# A Nanobody Against a HigB Family Toxin

The nanobody covers a patch of strands and loops on a type II toxin-antitoxin system HigB family toxin from a Phycisphaerae bacterium. Nonpolar side chains line the middle of this surface, while lysines and arginines make much of its rim positively charged.

Target sequence: MNVISRKKLKAFYDATSERRRHAKAFEDWFKLCRKARWQTFQDVKALFGQTDTARDTATRRTATIFDIGGNKYRIVTLIDYLRQTVFITHVMDHAEYDRQKWKKEI

Starting nanobody: EVQLQESGGGLVQAGGSLRLSCAASGSDLSDLFFGWYRQAPGKQREVVAVINSLGTADYVDSVKGRFTISRDNAKNTVYLQMNSLKPEDTAVYYCNVLRFDVDTPDEWGKGTLVTVSS

This is the structural model for those sequences.
């Protein structure tokens, strides 16, 4: 998959020393996505078993949400399976994700 | 069905600039996401830049700070401003609609050729 952009991941995990401990997990996620050729959400979930979806009725878009660091962090994406592109919209800790402000920004 | 036509490619010296246009027709485009892609000879097509329905853009690292994607919903047109061009930017450039949850035929326009000479 084309993944855009790694810079959002790096900006997030470089922001604190605690997040930096999880740098390998974020980079491994990026590498796996880059190698993958997902056709459906089932393909995503087969590789990342904790992955979930959220549909925003206002935008009519389905976000695909990845769990990083044992439920500590979330990567929110929009996936174009046809164009083989993963668009990273947000990278957040669990508390910020639960506040759902990101739903209005996708 | 959305139909897309790329234009604005050409030959340019290294360090120069070009502006690509993607004219879209067929429906209201205000809710759609767009991407610019490129394909160099013997390489796979790659994403360059994306823009969401709100005008928020993101870029691959190799073009960040040099390229700017924008949209004009009134004209149904998406642009790619390319500055500080390098020979490695030489490719056929394509635009397309990003589709996140719809299974539709994979269609690409003819693209527009950008050649950057040293």
């Amino acid at each position: 998959m084309n993944v855009i952009s790694r810079k959002k991941l790096k900006a997030f995990y470089d922001a604190t020393s605690e997040r930096r401990r999880h740098a390998k997990a974020f980079e491994d996620w990026f590498k796996l996505c880059r190698k993958a050729r997902w056709q459906t959400f089932q393909d995503v979930k087969a590789l990342f078993g904790q992955t979930d979806t959220a549909r925003d009725t206002a935008t009519r878009r389905t976000a695909t949400i990845f769990d990083i660091g044992g439920n500590k962090y979330r990567i929110v994406t929009l996936i174009d399976y046809l164009r083989q592109t993963v668009f990273i919209t947000h990278v957040m800790d669990h508390a910020e994700y639960d506040r759902q402000k990101w739903k209005k920004e996708i | 069905e959305v139909q897309l036509q790329e234009s604005g490619g050409g030959l340019v010296q290294a360090g120069g600039s070009l502006r690509l246009s993607c004219a879209a027709s067929g429906s209201d485009l205000s809710d759609l996401f767009f991407g610019w892609y490129r394909q160099a000879p013997g390489k796979q097509r790659e994403v360059v830049a994306v823009i969401n329905s709100l005008g928020t853009a993101d870029y691959v690292d190799s073009v960040k700070g040099r390229f700017t994607i924008s949209r004009d919903n009134a004209k149904n047109t998406v642009y790619l401003q390319m500055n500080s061009l390098k020979p490695e930017d030489t490719a056929v450039y394509y635009c397309n609609v990003l589709r996140f949850d719809v299974d539709t035929p994979d269609e690409w326009g003819k693209g527009t050729l950008v050649t950057v000479s040293s």

Numbering runs sequentially along each chain and follows no antibody scheme. Every structure and every statement about binding here comes from computation, with nothing measured. Each variant is built on the best design so far, called the template, and compared with it.

At the outset, binder Phe33 (CDR1), Val50 (CDR2) and Phe100 (CDR3) cover a nonpolar stretch formed by target Ile4, Leu78, Ile79 and Phe87. On the rim, binder Asp58 pairs with target Lys8, and binder Asp106 with target Arg83.

## CDR3 and the edge of CDR2

The first variant changes binder Val97 to Trp and Thr104 to Ile, both in CDR3. Val97 makes a backbone hydrogen bond to target Arg83, and Thr104 grazes target Leu82. The pair is predicted to be tolerated, and the template stays. Trp97 only brushes Arg83, while Ile104 lightly meets Leu82 and Arg83. Binder Tyr37 loses its packing against Arg83, and binder Arg99 its backbone bond to target Asp80, so the extra bulk appears to rearrange contacts without profit.

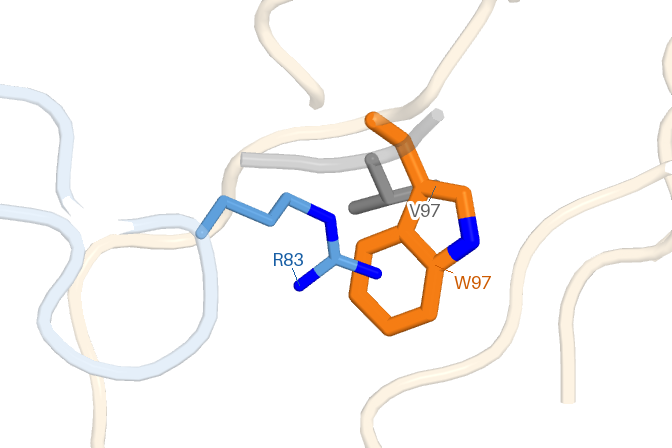
Val97 to Trp beside target Arg83, with the old side chain gray, the new one orange and target residues blue. Only one of the repeated predictions is pictured each time, with dashes for its possible hydrogen bonds; the text goes by what most predictions agree on, which may be fewer bonds.

The next variant tests Thr104 to Ile alone, at the same light contact with target Leu82. Predicted affinity is essentially unchanged, and the mutation is not kept. Ile104 again skims Leu82 and Arg83, and binder Asp101 gains a hydrogen bond to target Thr62. Position 104 probably lies too far out for added nonpolar surface to matter.

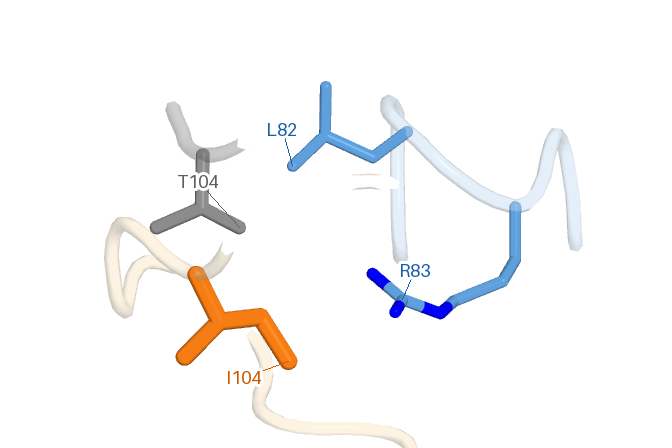
Thr104 to Ile, with target Leu82 and Arg83.

In CDR2, binder Leu54 to Ile alters a residue that just reaches target Lys104. The swap is predicted to be neutral and is left behind. Ile54 makes no lasting contact, while binder Asp58 gains a hydrogen bond to the backbone of target Ser5. The touch on Lys104 seems dispensable.

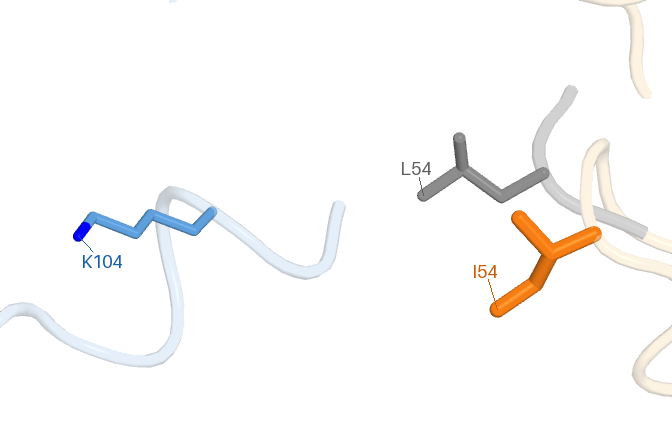
Leu54 to Ile near target Lys104.

Back in CDR3, Phe100 to Tyr comes with Asp106 to Thr. Phe100 lies against target Leu78, Ile79 and Asp80, and Asp106 rests on target Leu82 while forming its salt bridge with Arg83. The result is a predicted loss, so the template stands. Tyr100 shifts toward target Arg61 and keeps Leu78, Thr106 holds Arg83 only through a backbone hydrogen bond, and binder Tyr37 leaves Arg83. Either the missing charge or the added hydroxyl on the ring could be responsible.

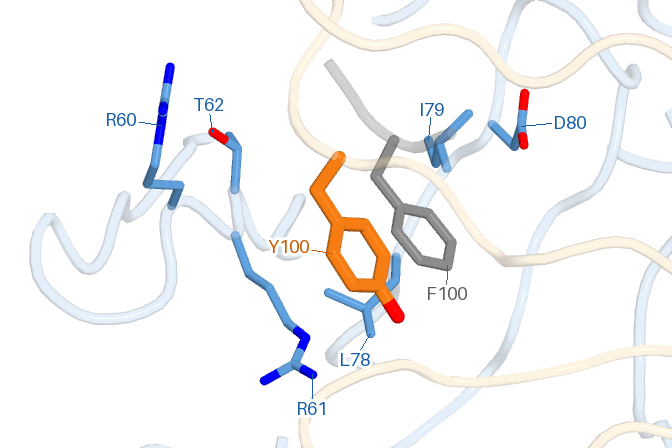
Phe100 to Tyr among target Arg61, Leu78, Ile79, Asp80 and their neighbors.

## The face over target Ile4 and Phe87

Binder Asp58 to Gly removes a CDR2 side chain that leans on target Ile4, hydrogen bonds to Ser5 and forms a salt bridge with Lys8. Predicted affinity decreases sharply, and the variant is discarded. No reliable binding arrangement emerges, so there are no new contacts to inspect. Glycine can supply neither the charge nor the packing, and it also loosens the backbone. Because this mutation stands alone, it is direct evidence that position 58 matters to the prediction.

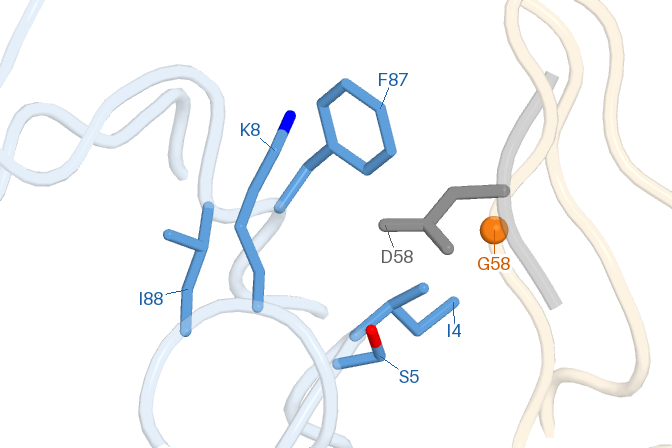
Asp58 to Gly, with target Ile4, Ser5 and Lys8 nearby.

Another variant combines Val50 to Trp with Pro105 to Val. Binder Val50 sits against target Ile4 and Phe87, while Pro105 in CDR3 lightly touches target Leu82 and Arg83. Together they are predicted to destabilize the complex severely, and neither is retained. Here too the nanobody cannot be placed with confidence. Tryptophan may be too large for the space that valine fills, or CDR3 may need the rigidity of proline.

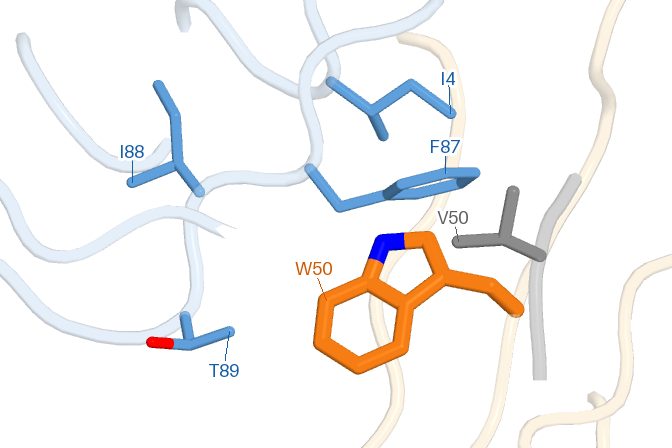
Val50 to Trp facing target Ile4, Phe87, Ile88 and Thr89.

## CDR1 and the CDR3 loop

Binder Phe34 to Met changes a CDR1 residue that has no regular contact with the target. It brings a predicted gain, and this variant becomes the template. Met34 does not reach the target either, but binder Pro105 gains a backbone hydrogen bond to target Arg83 as binder Asn96 loses its own bond to that arginine. The contacts do not explain the gain well. This position usually points into the nanobody core, so methionine may act by letting the loops settle differently.

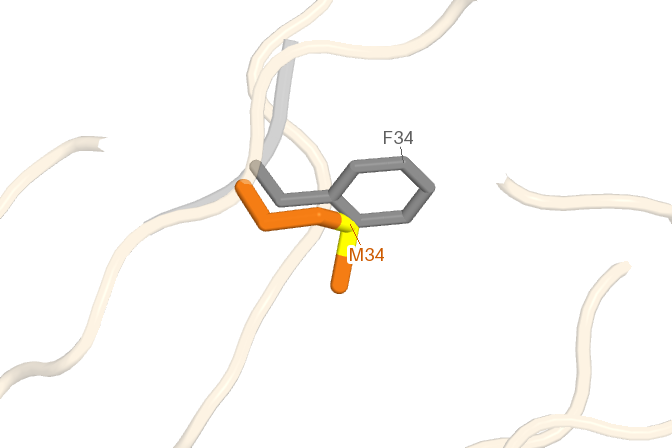
Phe34 to Met, with no target residue close enough to be drawn.

On this template, Phe100 to Ile is paired with Asp101 to Trp. Binder Phe100 covers target Leu78, Ile79 and Asp80 and makes a backbone hydrogen bond to Asp80, while Asp101 skirts the target from Ile79 to Leu82. The combination is predicted to be highly damaging and is dropped. No dependable complex is modelled. A branched side chain may fail to replace the flat ring, and a tryptophan next door may crowd the loop.

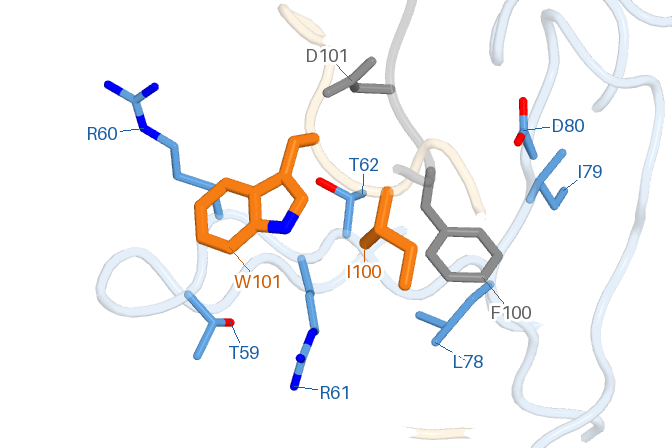
Phe100 to Ile and Asp101 to Trp, with target residues including Arg61, Leu78, Ile79 and Asp80.

## The center and the loop tips

The next variant changes Asp58 to Phe and Leu98 to Trp. Binder Asp58 still engages target Ile4, Ser5 and Lys8, and Leu98 in CDR3 rests against target Thr85. Predicted affinity decreases, leaving the template in place. Phe58 lies against target Phe87 and Thr89, while Trp98 hydrogen bonds to Asp80 and leans on Arg83. Binder Ser53 gains a hydrogen bond to target Arg61, but framework residues Tyr37, Gln44 and Val47 lose theirs to target Thr85, Arg37 and Asn2, respectively. As with glycine, the salt bridge to Lys8 is forfeited, and the new packing apparently does not repay the polar losses.

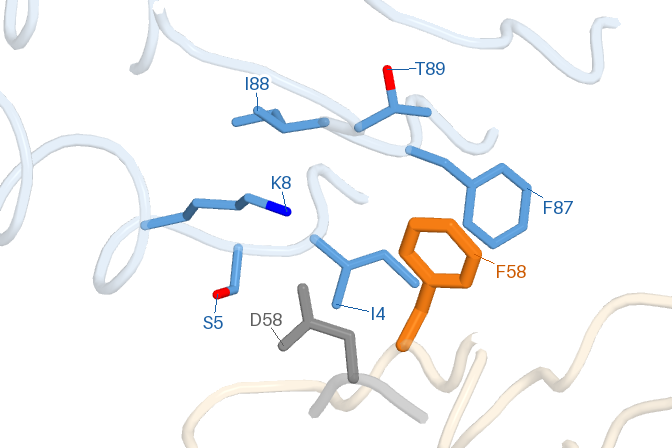
Asp58 to Phe, with target Ile4, Ser5, Lys8, Phe87 and Thr89.

Asp28 to Ser then accompanies Val102 to Pro. Binder Asp28 in CDR1 stays clear of the target, whereas Val102 in CDR3 nestles against target Tyr81. This pair gives a predicted loss and goes no further. Neither new residue holds a contact. Proline may constrain CDR3 unfavorably, or removing a negative charge may weaken attraction to this basic surface.

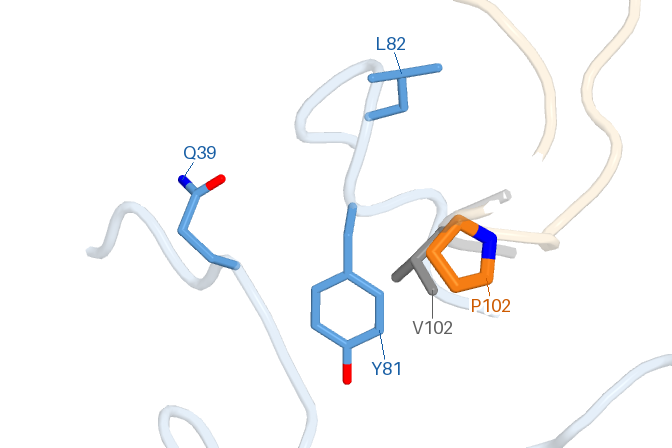
Val102 to Pro near target Gln39, Tyr81 and Leu82.

A further variant changes Ser53 to His and Val102 to Ser. Binder Ser53 in CDR2 only grazes target Arg61, and Val102 again starts against Tyr81. The pair is predicted to be advantageous, and both mutations join Met34 in the template. His53 lightly meets target Arg61 and Ile106, and Ser102 leaves Tyr81 to brush Leu82. Such faint contacts leave the cause unclear, and neither mutation can take the credit alone. Since the Tyr81 contact vanishes here too, its loss is an unlikely explanation for the proline result.

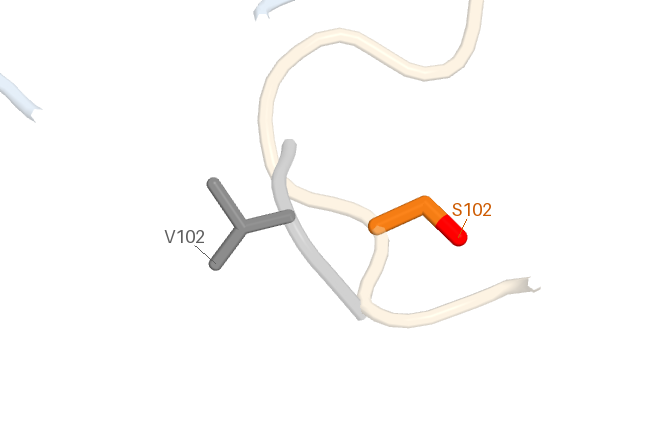
Val102 to Ser, with the old binder laid onto the new pose and no target residue near enough to be drawn.

## The flanks at target Arg83 and Lys104

Phe100 to Tyr returns, now with Asp106 to Gln. Binder Phe100 lies against target Leu78, Ile79, Asp80 and Phe87, and Asp106 has its contact with Leu82 and its salt bridge to Arg83. A large predicted loss follows, and the template is unchanged. Tyr100 keeps most of the packing but exchanges Phe87 for Arg61. Gln106 lies along Arg83 with a backbone hydrogen bond, and binder Asn96 also packs there, yet neither supplies a charge. Both variants with Tyr100 also lack Asp106, so the two suspects remain inseparable.

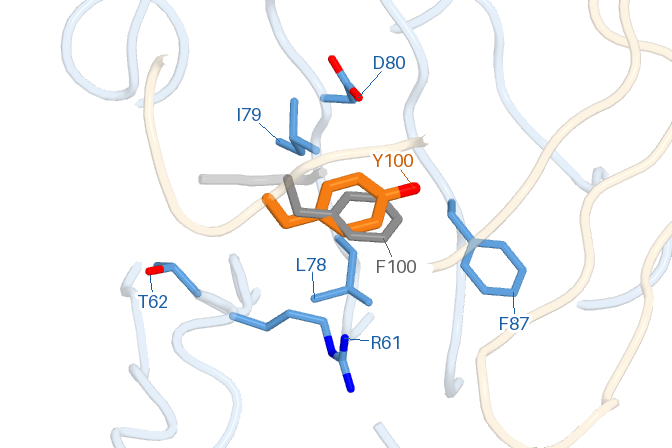
Phe100 to Tyr among target Arg61, Leu78, Ile79, Asp80 and Phe87.

Binder Leu54, which has no persistent target contact in this template, is next changed to Arg. The mutation is predicted to be tolerated without benefit and is not adopted. Arg54 hydrogen bonds to the backbone of target Lys104. An exposed bond like this competes with water, which may explain why arginine, like isoleucine before it, makes little difference.

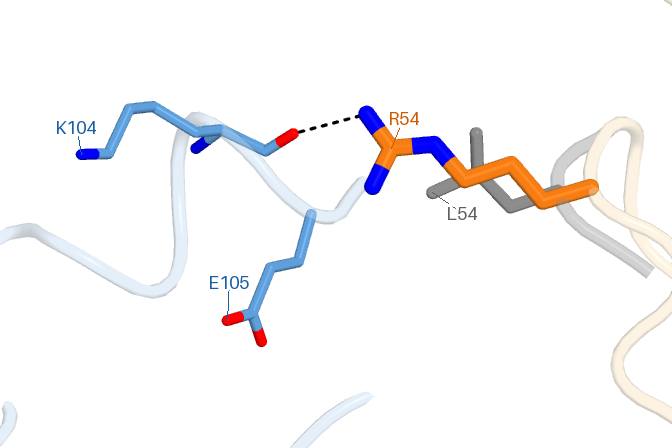
Leu54 to Arg beside target Lys104 and Glu105.

## Around target Ser5, Asp80 and Arg61

Tyr59 to Lys is combined with Arg99 to Lys. Binder Tyr59 in CDR2 skims target Ile4 and Ser5, while Arg99 in CDR3 makes a backbone hydrogen bond to target Asp80 and sits near the like charge of Arg83. The variant is predicted to destabilize the complex and is set aside. Both lysines reproduce the old contacts, which therefore offer no explanation. One possibility is that extra positive charge at position 59 suits the lysine-rich rim poorly.

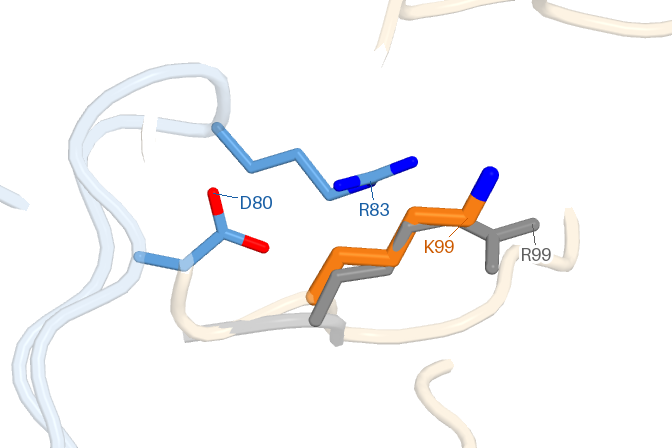
Arg99 to Lys, with target Asp80 and Arg83.

The following variant changes Tyr59 to Arg and Leu98 to Phe, starting from the light contact of Tyr59 with target Ile4 and Ser5 and the packing of Leu98 against Thr85. Predicted affinity falls steeply, and both are rejected. Arg59 comes close to the positive charge of target Lys7, and Phe98 leaves Thr85 for Arg83 and Phe87. Binder His53, Leu54 and Asn96 gain contacts with target Ile106, Glu105 and Arg83, respectively, but binder Gln44 loses its hydrogen bond to target Arg37. Repulsion at 59 and bulk at 98 are both plausible causes, each consistent with an earlier paired variant.

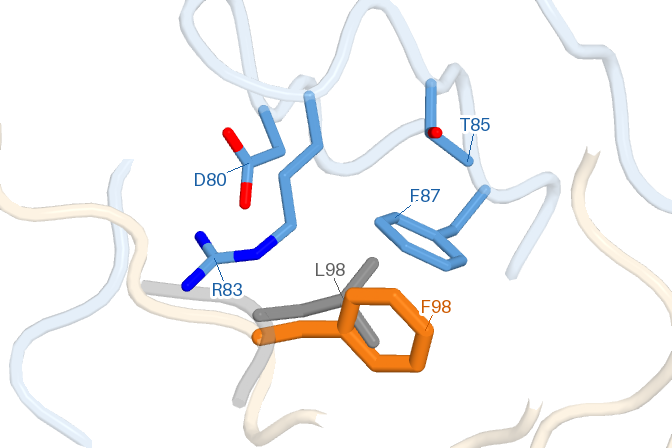
Leu98 to Phe among target Asp80, Arg83, Thr85 and Phe87.

Binder Asp101 to Asn removes a charge from a residue that now has no stable contact with the target. No appreciable change is predicted, so the aspartate stays. Asn101 brushes target Ile79 and Leu82, and binder Arg99 is no longer close to Arg83. This unpaired charge seems to contribute little.

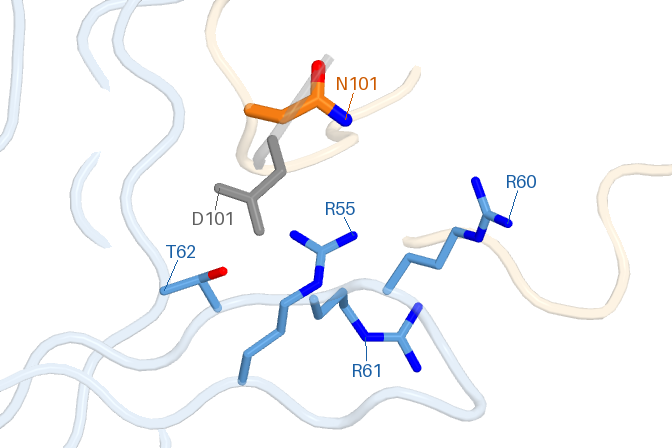
Asp101 to Asn near target Arg55, Arg60, Arg61 and Thr62.

In CDR1, binder Phe33 to Tyr adds a hydroxyl to a ring that lies against target Arg61, Leu78 and Phe87. Predicted affinity increases, and the mutation enters the template. Tyr33 keeps the same partners and shows no hydrogen bond of its own, so its contacts alone do not account for the gain. The hydroxyl may suit the boundary between the nonpolar center and the polar rim. In this complex, binder His53 also hydrogen bonds to Arg61.

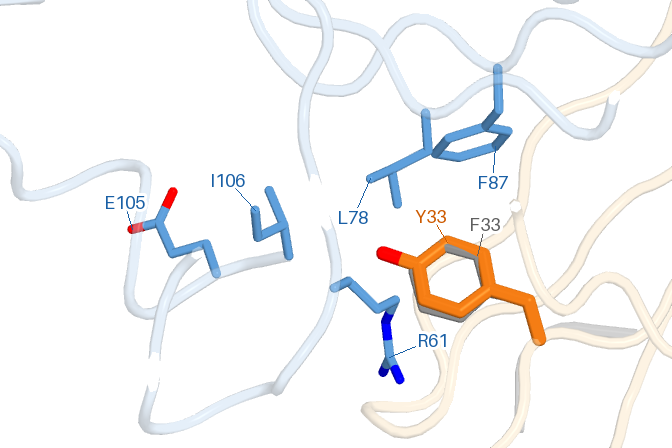
Phe33 to Tyr, with target Arg61, Leu78, Phe87, Glu105 and Ile106.

## The whole interface

The best design carries Phe33 to Tyr, Phe34 to Met, Ser53 to His and Val102 to Ser. It shows a large predicted gain over the starting nanobody, and its interface is modelled with confidence.

Final nanobody: EVQLQESGGGLVQAGGSLRLSCAASGSDLSDLYMGWYRQAPGKQREVVAVINHLGTADYVDSVKGRFTISRDNAKNTVYLQMNSLKPEDTAVYYCNVLRFDSDTPDEWGKGTLVTVSS

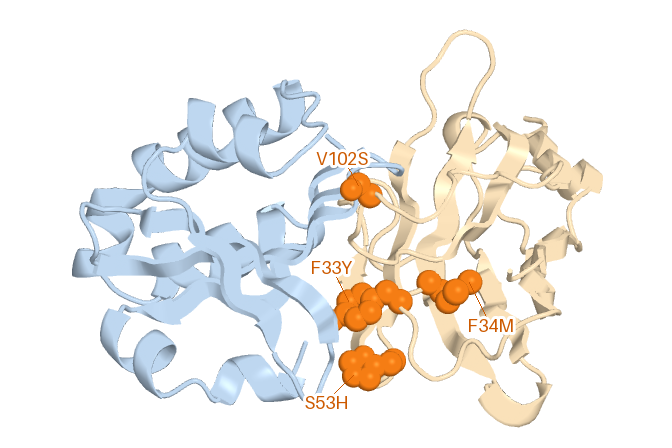
The final complex, with the target pale blue, the binder pale orange and the side chains that differ from the start as orange spheres.

The predictions favor a binder that covers the nonpolar center closely. Tyr33 and Phe100 provide aromatic rings over target Leu78 and Phe87, compact Val50 meets Ile4 and Phe87, and Leu98 fits against Thr85. On the rim, they favor Asp58 opposite target Lys8 and Asp106 opposite Arg83, with CDR3 backbone hydrogen bonds securing Asp80 and Arg83. Met34 is favored away from the contact surface, as is the pairing of His53 with Ser102, while binder positions 54 and 104 accept the replacements tried.

The clearest thing to avoid is stripping the side chain from binder Asp58. The predictions also disfavor variants with large aromatics at 50 or 98, positive charge at 59, proline at 102, or replacements for Phe100 or Asp106, although each of these warnings rests on mutations made in pairs.